# Substitutions in a minibinder against a DUF3467 domain-containing protein

The target is a DUF3467 domain-containing protein from an Anaerolineae bacterium.

Target sequence: MKSTTKSRPVCSYNFKIPSDPVAIIDMVRPMIVDAGGIVTGENTNLLFSIPTVVGQFDGACKVLEPTVVNLTVTNKPEIVSCKMIQKQLTVYITEAVKMYNKQSKTSLASNGAADTDTVAEGETGDG

Starting binder sequence: SDSEEEEEEEMLRKMEERLREFEEKIREIAKRKGDEQGKMKLFFLNFLYNLPREAIRELRRRLRAREQQ

Here is the predicted structure of the unmutated complex.
């Protein structure tokens, strides 16, 4: 792992979270810590560092509007692509929103077999 | 280079071992009665498992393709 050129931004995504993105973020914070990660900052501008079996992911999560969240990855393992992250992150966020809506007694948005492809847009340029 | 390939193989084996250990931890958590927050945590742990798993599989494919050529 010689890292002469590792420093630049890697991935950025925007997600629409129609319920309450601050509440979703608040729910995820302890899960990151429980997994051995670090979170700092506010619910509207959060920094994270998450260790995994393939390396560390660092990034930021910002609430841009009441329903839009920007997630930026600033450090990731070389073997993990932005496309891999986008795929898994989209699945996870979709499920998190469904579970939050159910827990909050909000009207059902949908019964959730996730067949509809509401993909977050946000490919960073290749490096 | 031969030394670089040996280092990559050993790194991959360590990652695979850690991934198996993580999978076992997830299975133990899934056996417990989960409240709703426990289910959400399980989904998060599955995310932390599936992403590395896909990356490790890709690295393994690259190494196998190189060895067969």
């Amino acid at each position: 792992m010689k890292s002469t050129t590792k420093s630049r931004p890697v991935c950025s995504y925007n997600f629409k979270i129609p319920s309450d993105p601050v509440a979703i973020i608040d729910m995820v914070r302890p899960m990151i810590v429980d997994a051995g990660g670090i979170v700092t900052g506010e619910n509207t501008n959060l920094l994270f560092s998450i260790p995994t079996v393939v390396g560390q992911f660092d990034g930021a999560c910002k609430v841009l509007e009441p329903t839009v969240v920007n997630l930026t990855v600033t450090n990731k393992p070389e073997i993990v692509s932005c496309k891999m992250i986008q795929k898994q992150l989209t699945v996870y966020i979709t499920e998190a929103v469904k579970m939050y809506n159910k827990q909050s007694k909000t009207s059902l948005a949908s019964n959730g077999a996730a067949d509809t492809d509401t993909v977050a847009e946000g490919e960073t340029g290749d490096g | 280079s031969d030394s670089e390939e040996e280092e990559e193989e050993e790194m991959l084996r360590k990652m695979e071992e850690r991934l198996r250990e993580f999978e076992e931890k997830i299975r133990e958590i899934a056996k417990r009665k989960g409240d709703e927050q426990g289910k959400m945590k399980l989904f998060f742990l599955n995310f932390l498992y599936n992403l590395p798993r896909e990356a490790i599989r890709e690295l393994r494919r690259r190494l196998r393709a190189r060895e067969q050529q």

All structures and effects on binding are computed rather than measured, and reflect a model's assessment of the predicted interface.

1. The first round changes the binder's first helix, L to R at position 19 and F to I at position 22. Computed binding goes down sharply, and the starting design remains the current lead. Originally L19 rests against target V53 and F22 grazes it. The variant cannot be placed reliably, so a mismatch between charged arginine and nonpolar valine is only an inference.

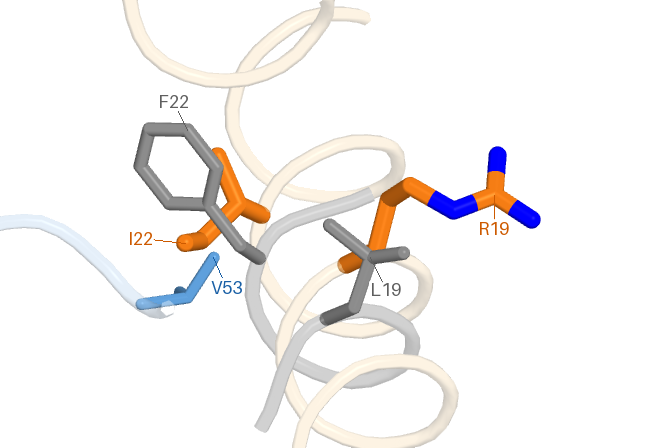
Binder L to R at position 19 and F to I at 22 near target V53, with old side chains gray, new ones orange and target residues blue. Dashes in these pictures mark polar contacts in a single prediction; the text follows the consensus of the predictions, so the two can differ.

2. This round combines A to R at position 30, K to R at 39, M to E at 40 and A to G at 55, and ranks worse. Binder E40 forms a hydrogen bond to target Q103 but gives up M31 and A96. R39 loses target M99, G55 scarcely reaches target I79 and V80, and position 30 stays outside the interface. Reduced nonpolar contact may explain the decline.

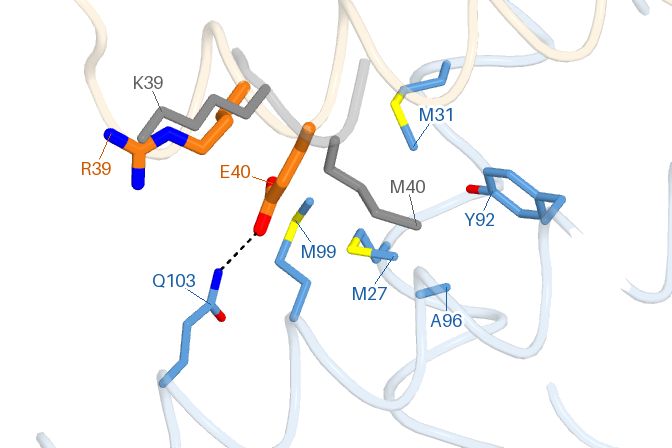
Binder M to E at position 40 and K to R at 39, with target M27, M31, M99 and Q103.

3. Substituting F to I at position 44, F to L at 47, L to I at 51 and A to G at 55 is predicted to be very damaging. Along the binder's second helix, position 44 loses target I32 and Y92, 47 loses L89, 51 loses M84, and 55 withdraws from I79 and V80. Staying nonpolar appears insufficient when so much reach is lost at once.

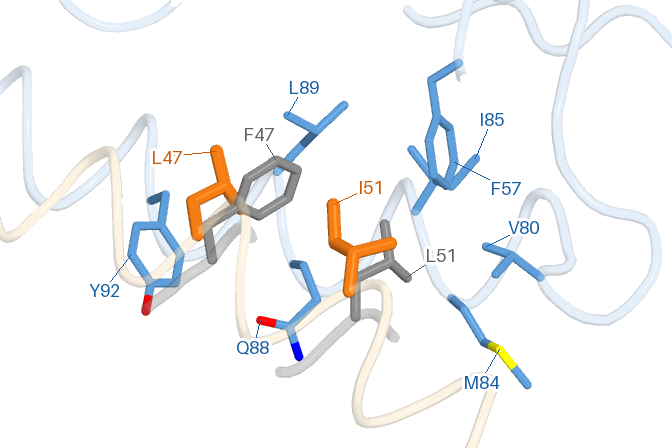
Binder L to I at position 51 and F to L at 47, with target F57, M84, L89 and Y92.

4. L to M at position 19 with E to Y at position 58 is expected to hurt. Binder M19 still meets target V53, but Y58 finds no stable partner where glutamate lay against target M84. Contacts with target M31 and V80 also disappear elsewhere, and neither substitution can be blamed alone.

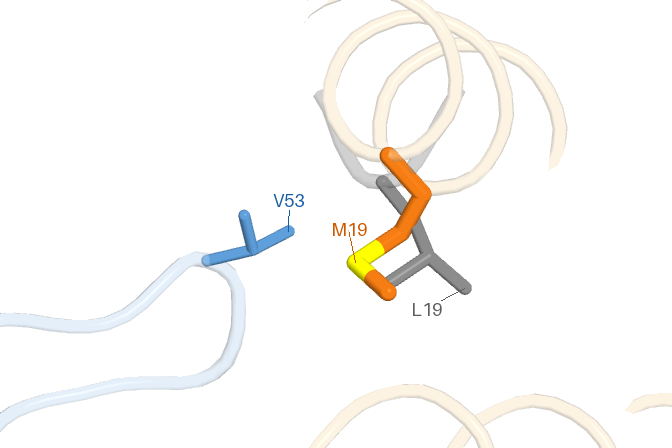
Binder L to M at position 19, beside target V53.

5. With R to E at position 18 and F to E at position 47, the design ranks far worse. Binder E18 stays against target V53. The F47 ring covers target Q88, L89 and Y92, whereas glutamate only hydrogen-bonds to Q88, probably poor compensation for putting a charge on a largely nonpolar surface.

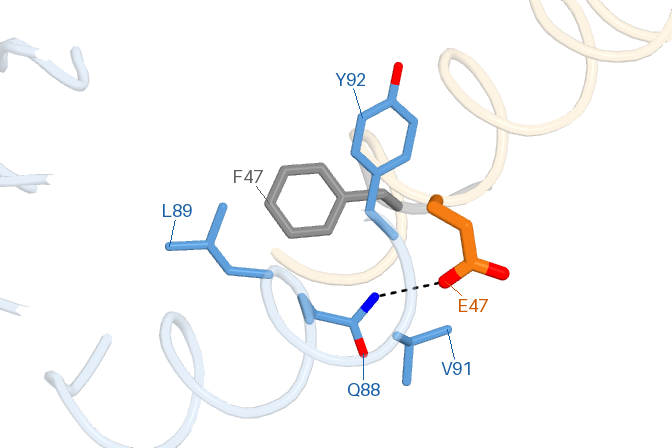
Binder F to E at position 47, with target Q88, L89 and Y92.

6. The substitutions are L to Y at position 19, F to M at 44, E to A at 54 and E to T at 58. Computed binding goes down steeply. No dependable complex emerges to explain why, although the variant removes the ring that sits among target V28, M31, I32 and Y92.

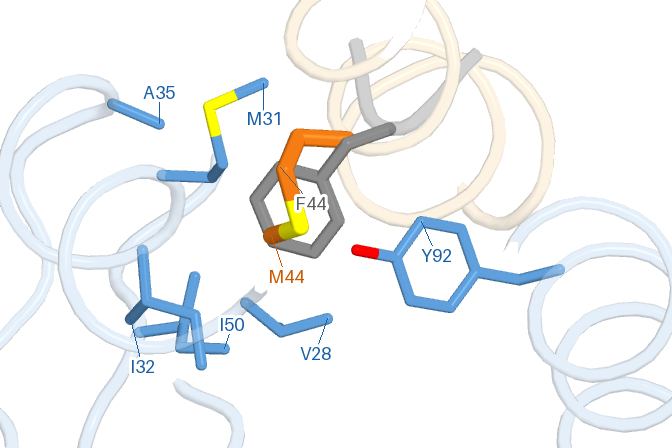
Binder F to M at position 44, with target V28, M31, I32 and Y92.

7. M to A at position 15, L to E at 19, M to K at 40 and A to D at 55 are together expected to hurt greatly. Binder A15 largely loses the hold on target V54 and I79, while E19, K40 and D55 bring charges against target V53, M31 and V80, respectively. New hydrogen bonds to target Q103 and the S81 backbone apparently cannot repay the cost.

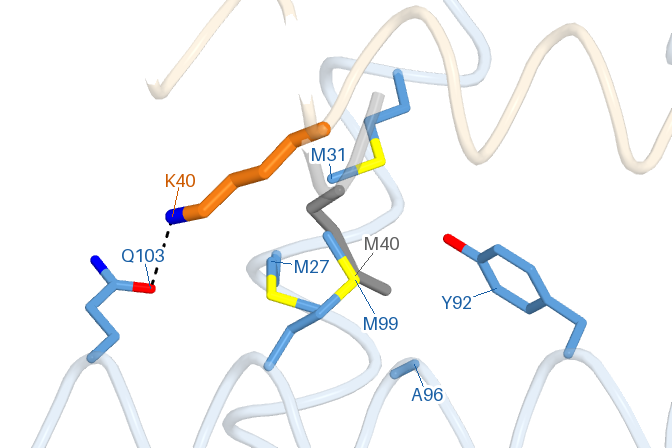
Binder M to K at position 40, with target M27, M31, M99 and Q103.

8. This round tests F to R at position 47, L to Y at 51, I to W at 56 and E to I at 58, and ranks far worse. In the current lead, L51 nestles among target F57, V80, M84, I85 and Q88, and I56 meets target V54. Larger rings may crowd these sites, but the variant's placement is too uncertain to tell.

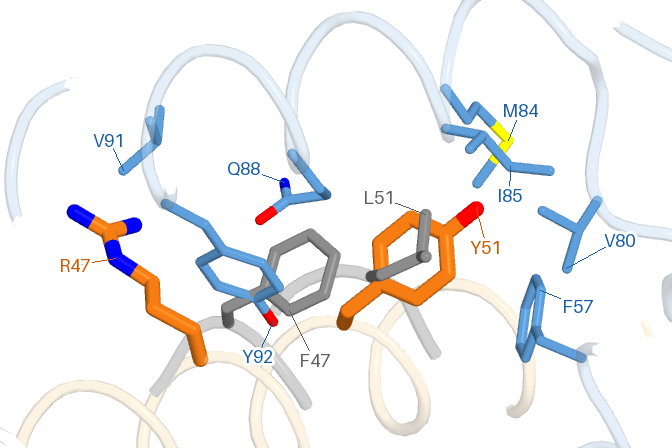
Binder L to Y at position 51 and F to R at 47, with target F57, V80, Q88 and Y92.

9. Changing M to L at position 15, L to R at 19, F to M at 44 and L to I at 51 is predicted to be severely damaging. There is no trustworthy arrangement from which to read contacts. Binder R19 and M44 each appeared in an earlier variant with this result, which casts suspicion on both without isolating either.

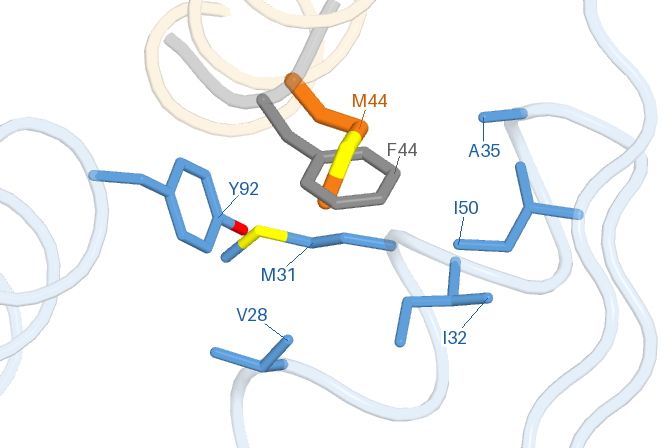
Binder F to M at position 44, with target V28, M31, I50 and Y92.

10. N to H at position 50 with E to S at position 54 is predicted to be tolerated, and the current lead is kept. Binder position 50 skims target Q88 either way, and S54 only brushes target M84 and Q88. Such marginal contacts plausibly leave little to lose.

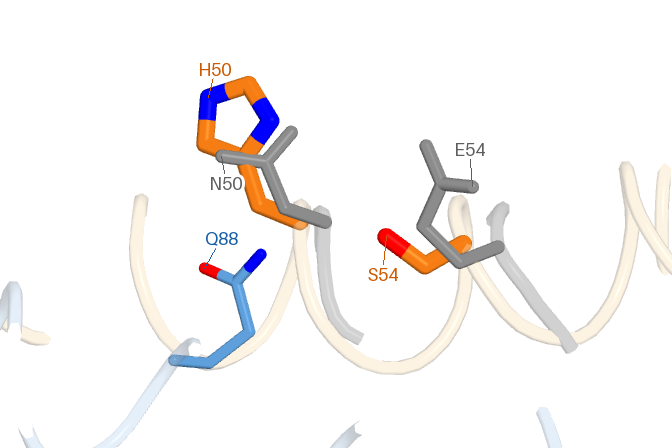
Binder E to S at position 54 and N to H at 50, near target Q88.

11. With N to R at position 46 and E to D at position 54, computed binding goes up, and both substitutions enter the current lead. Binder position 46 has no lasting target contact before or after. Where E54 merely grazed target M84, the shorter aspartate hydrogen-bonds to target Q88. That bond is a plausible source of the gain, though R46 may contribute indirectly, since arginine favors helices more than asparagine does.

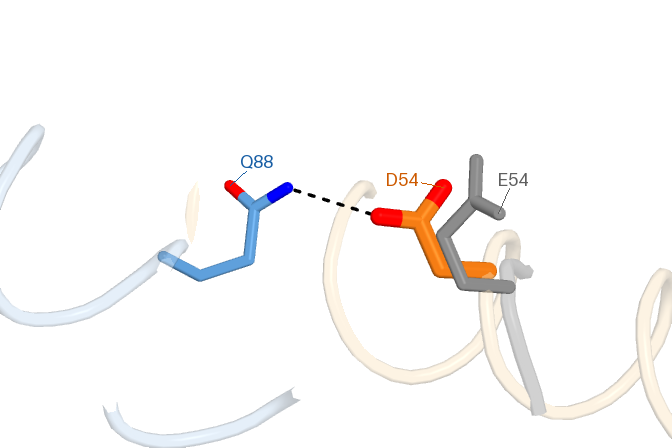
Binder E to D at position 54, beside target Q88.

12. A variant carrying M to R at position 40, F to R at 43, F to V at 47 and P to I at 52 ranks worse. Binder R40 gains a hydrogen bond to target Q103, R43 forms a salt bridge with target E95, and I52 trades target V53 for T52. However, V47 falls short of target L89 and D54 loses its bond to target Q88, losses that may outweigh the new polar pairs.

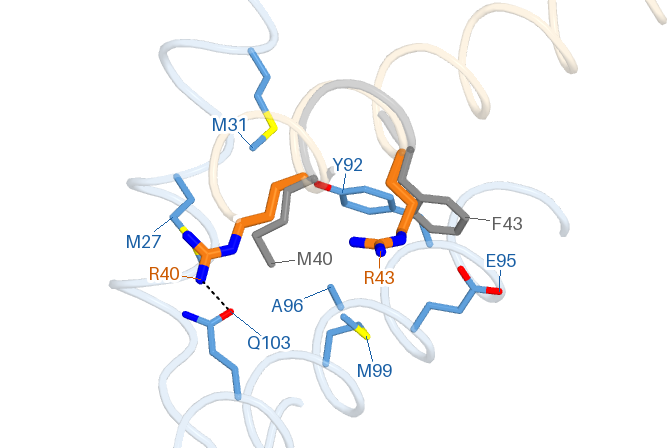
Binder M to R at position 40 and F to R at 43, with target M27, E95, M99 and Q103.

13. Combining M to L at position 15, L to I at 51, P to S at 52 and E to Y at 58 is predicted to be advantageous, and the variant becomes the current lead. Binder Y58 spans target I79 and M84, unlike in round 4, suggesting that its value depends on its surroundings. L15 shifts from target V54 and I79 to V53, I51 retains target F57, V80 and Q88, and S52 retains target V54. Removing proline may also relax the helix, but the contributions cannot be separated.

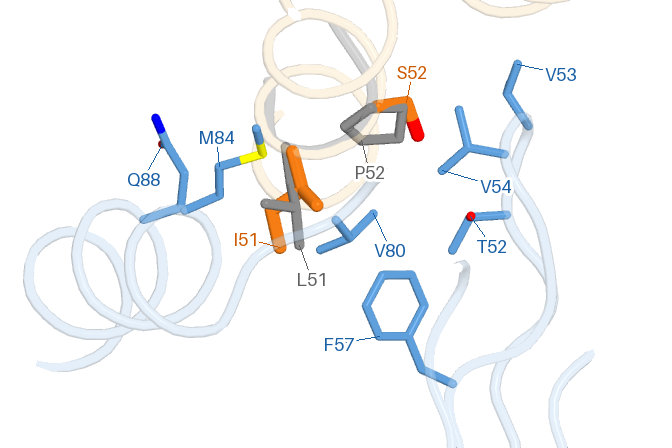
Binder L to I at position 51 and P to S at 52, with target V54, F57, V80 and Q88.

14. After F to M at position 44, L to F at 48, N to G at 50 and Y to L at 58, computed binding goes down sharply. Binder M44 loses target V28 and I32, and L58 loses target I79, although F48 adds target T52. Thinner packing is a likely cause, and glycine may also loosen the helix.

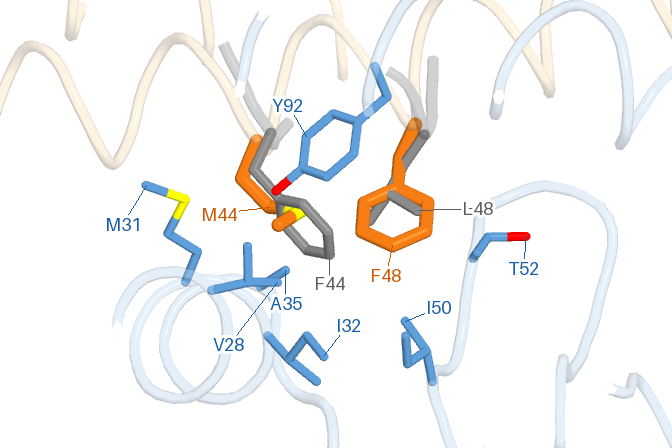
Binder F to M at position 44 and L to F at 48, with target V28, I32, I50 and T52.

15. D to L at position 2 with L to A at position 48 is expected to hurt. Binder position 2 lies off the interface in both designs. Alanine cannot reach target I50 as leucine does, making position 48 the likelier cause. Binder Y58 also slips off target I79.

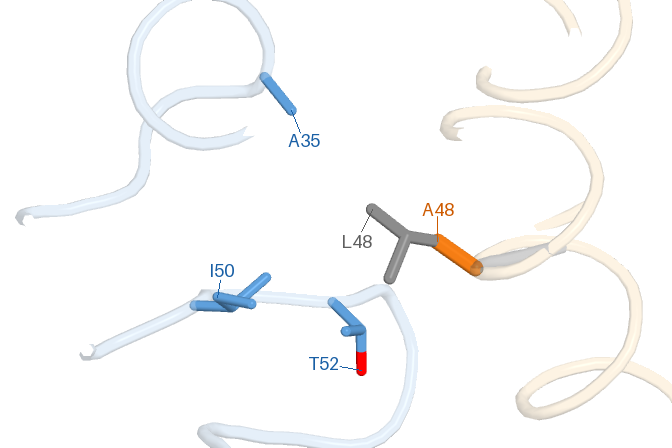
Binder L to A at position 48, with target A35, I50 and T52.

16. The pairing of R to Q at position 18 and A to W at position 55 ranks far worse. Binder Q18 loses arginine's hydrogen bond to the backbone of target V53, along with most of its packing there. W55 touches the same target residues as alanine (V54, I79 and V80), while Y58 parts from target M84, suggesting that the added bulk disturbs a close fit.

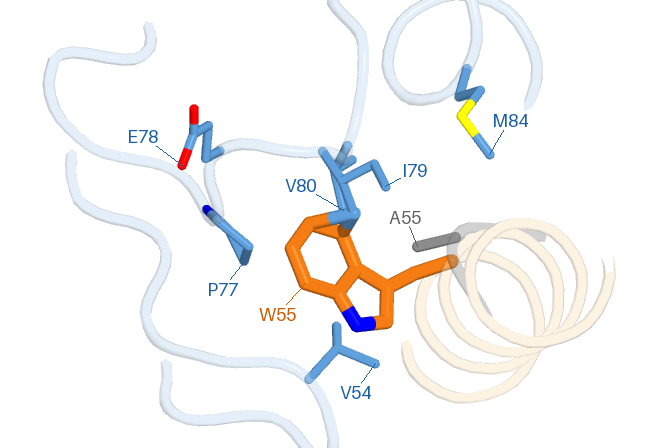
Binder A to W at position 55, with target V54, I79, V80 and M84.

17. M to P at position 40 with L to A at position 48 is predicted to be highly damaging. Binder A48 again misses target I50, and P40 keeps target M31 but loses M27 and M99. The steeper fall than in round 15 points to proline, which shortens the side chain and may distort the helix.

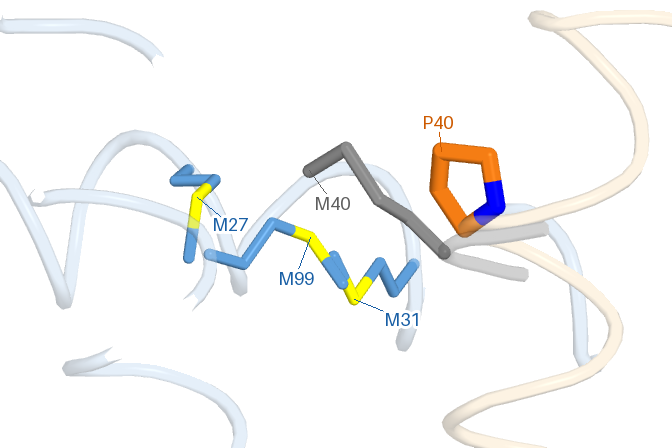
Binder M to P at position 40, with target M27, M31 and M99.

18. With M to E at position 40, F to L at 43, F to W at 44 and F to A at 47, computed binding is about unchanged, and the current lead stays. Binder E40 retains only target M27, and A47 hardly reaches target Q88 and Y92. Meanwhile W44 keeps every phenylalanine contact and adds target I50, and L43 adds target A96 and M99. These gains may offset the losses.

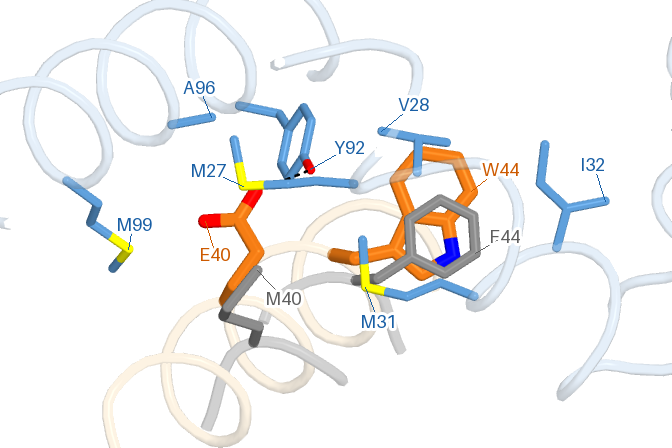
Binder F to W at position 44 and M to E at 40, with target M27, V28, I32 and Y92.

The best design overall comes from round 13 and ranks far better than the start. It carries R46 and D54 from round 11, together with L15, I51, S52 and Y58.

Final binder sequence: SDSEEEEEEEMLRKLEERLREFEEKIREIAKRKGDEQGKMKLFFLRFLYNISRDAIRYLRRRLRAREQQ

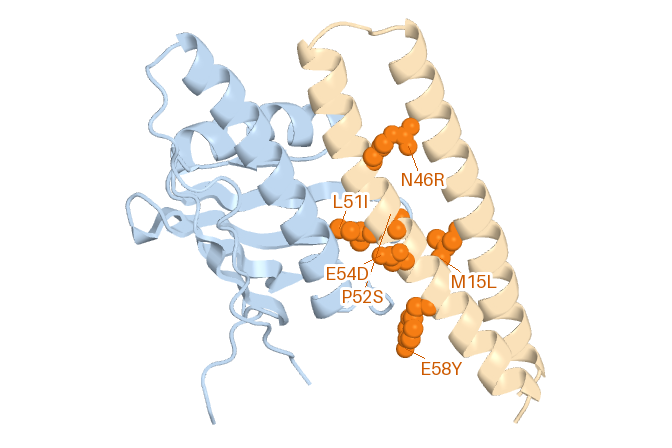
The final complex, with the target pale blue, the binder pale orange and side chains that differ from the start as orange spheres.

Against this target, the predictions favor a continuous nonpolar face along the binder's second helix. Position 44 suits a large aromatic ring against target V28, M31, I32 and Y92. Position 48 suits leucine reaching target I50, and 51 a branched aliphatic residue against target F57 and V80. Binder M40, F43 and F47 extend this face, although they can be replaced when neighboring packing grows. Alanine fits at 55, where variants with glycine, aspartate or tryptophan all rank worse, and Y58 can cover target I79 and M84.

The favored polar contacts sit alongside this packing: binder D54 with target Q88, R18 with the target V53 backbone, and R62 with target E78. Because every round combines substitutions, these preferences remain inferences. The predictions disfavor charge at binder position 19, methionine at 44, alanine at 48, proline at 40, and trading broad nonpolar contact for isolated hydrogen bonds or salt bridges.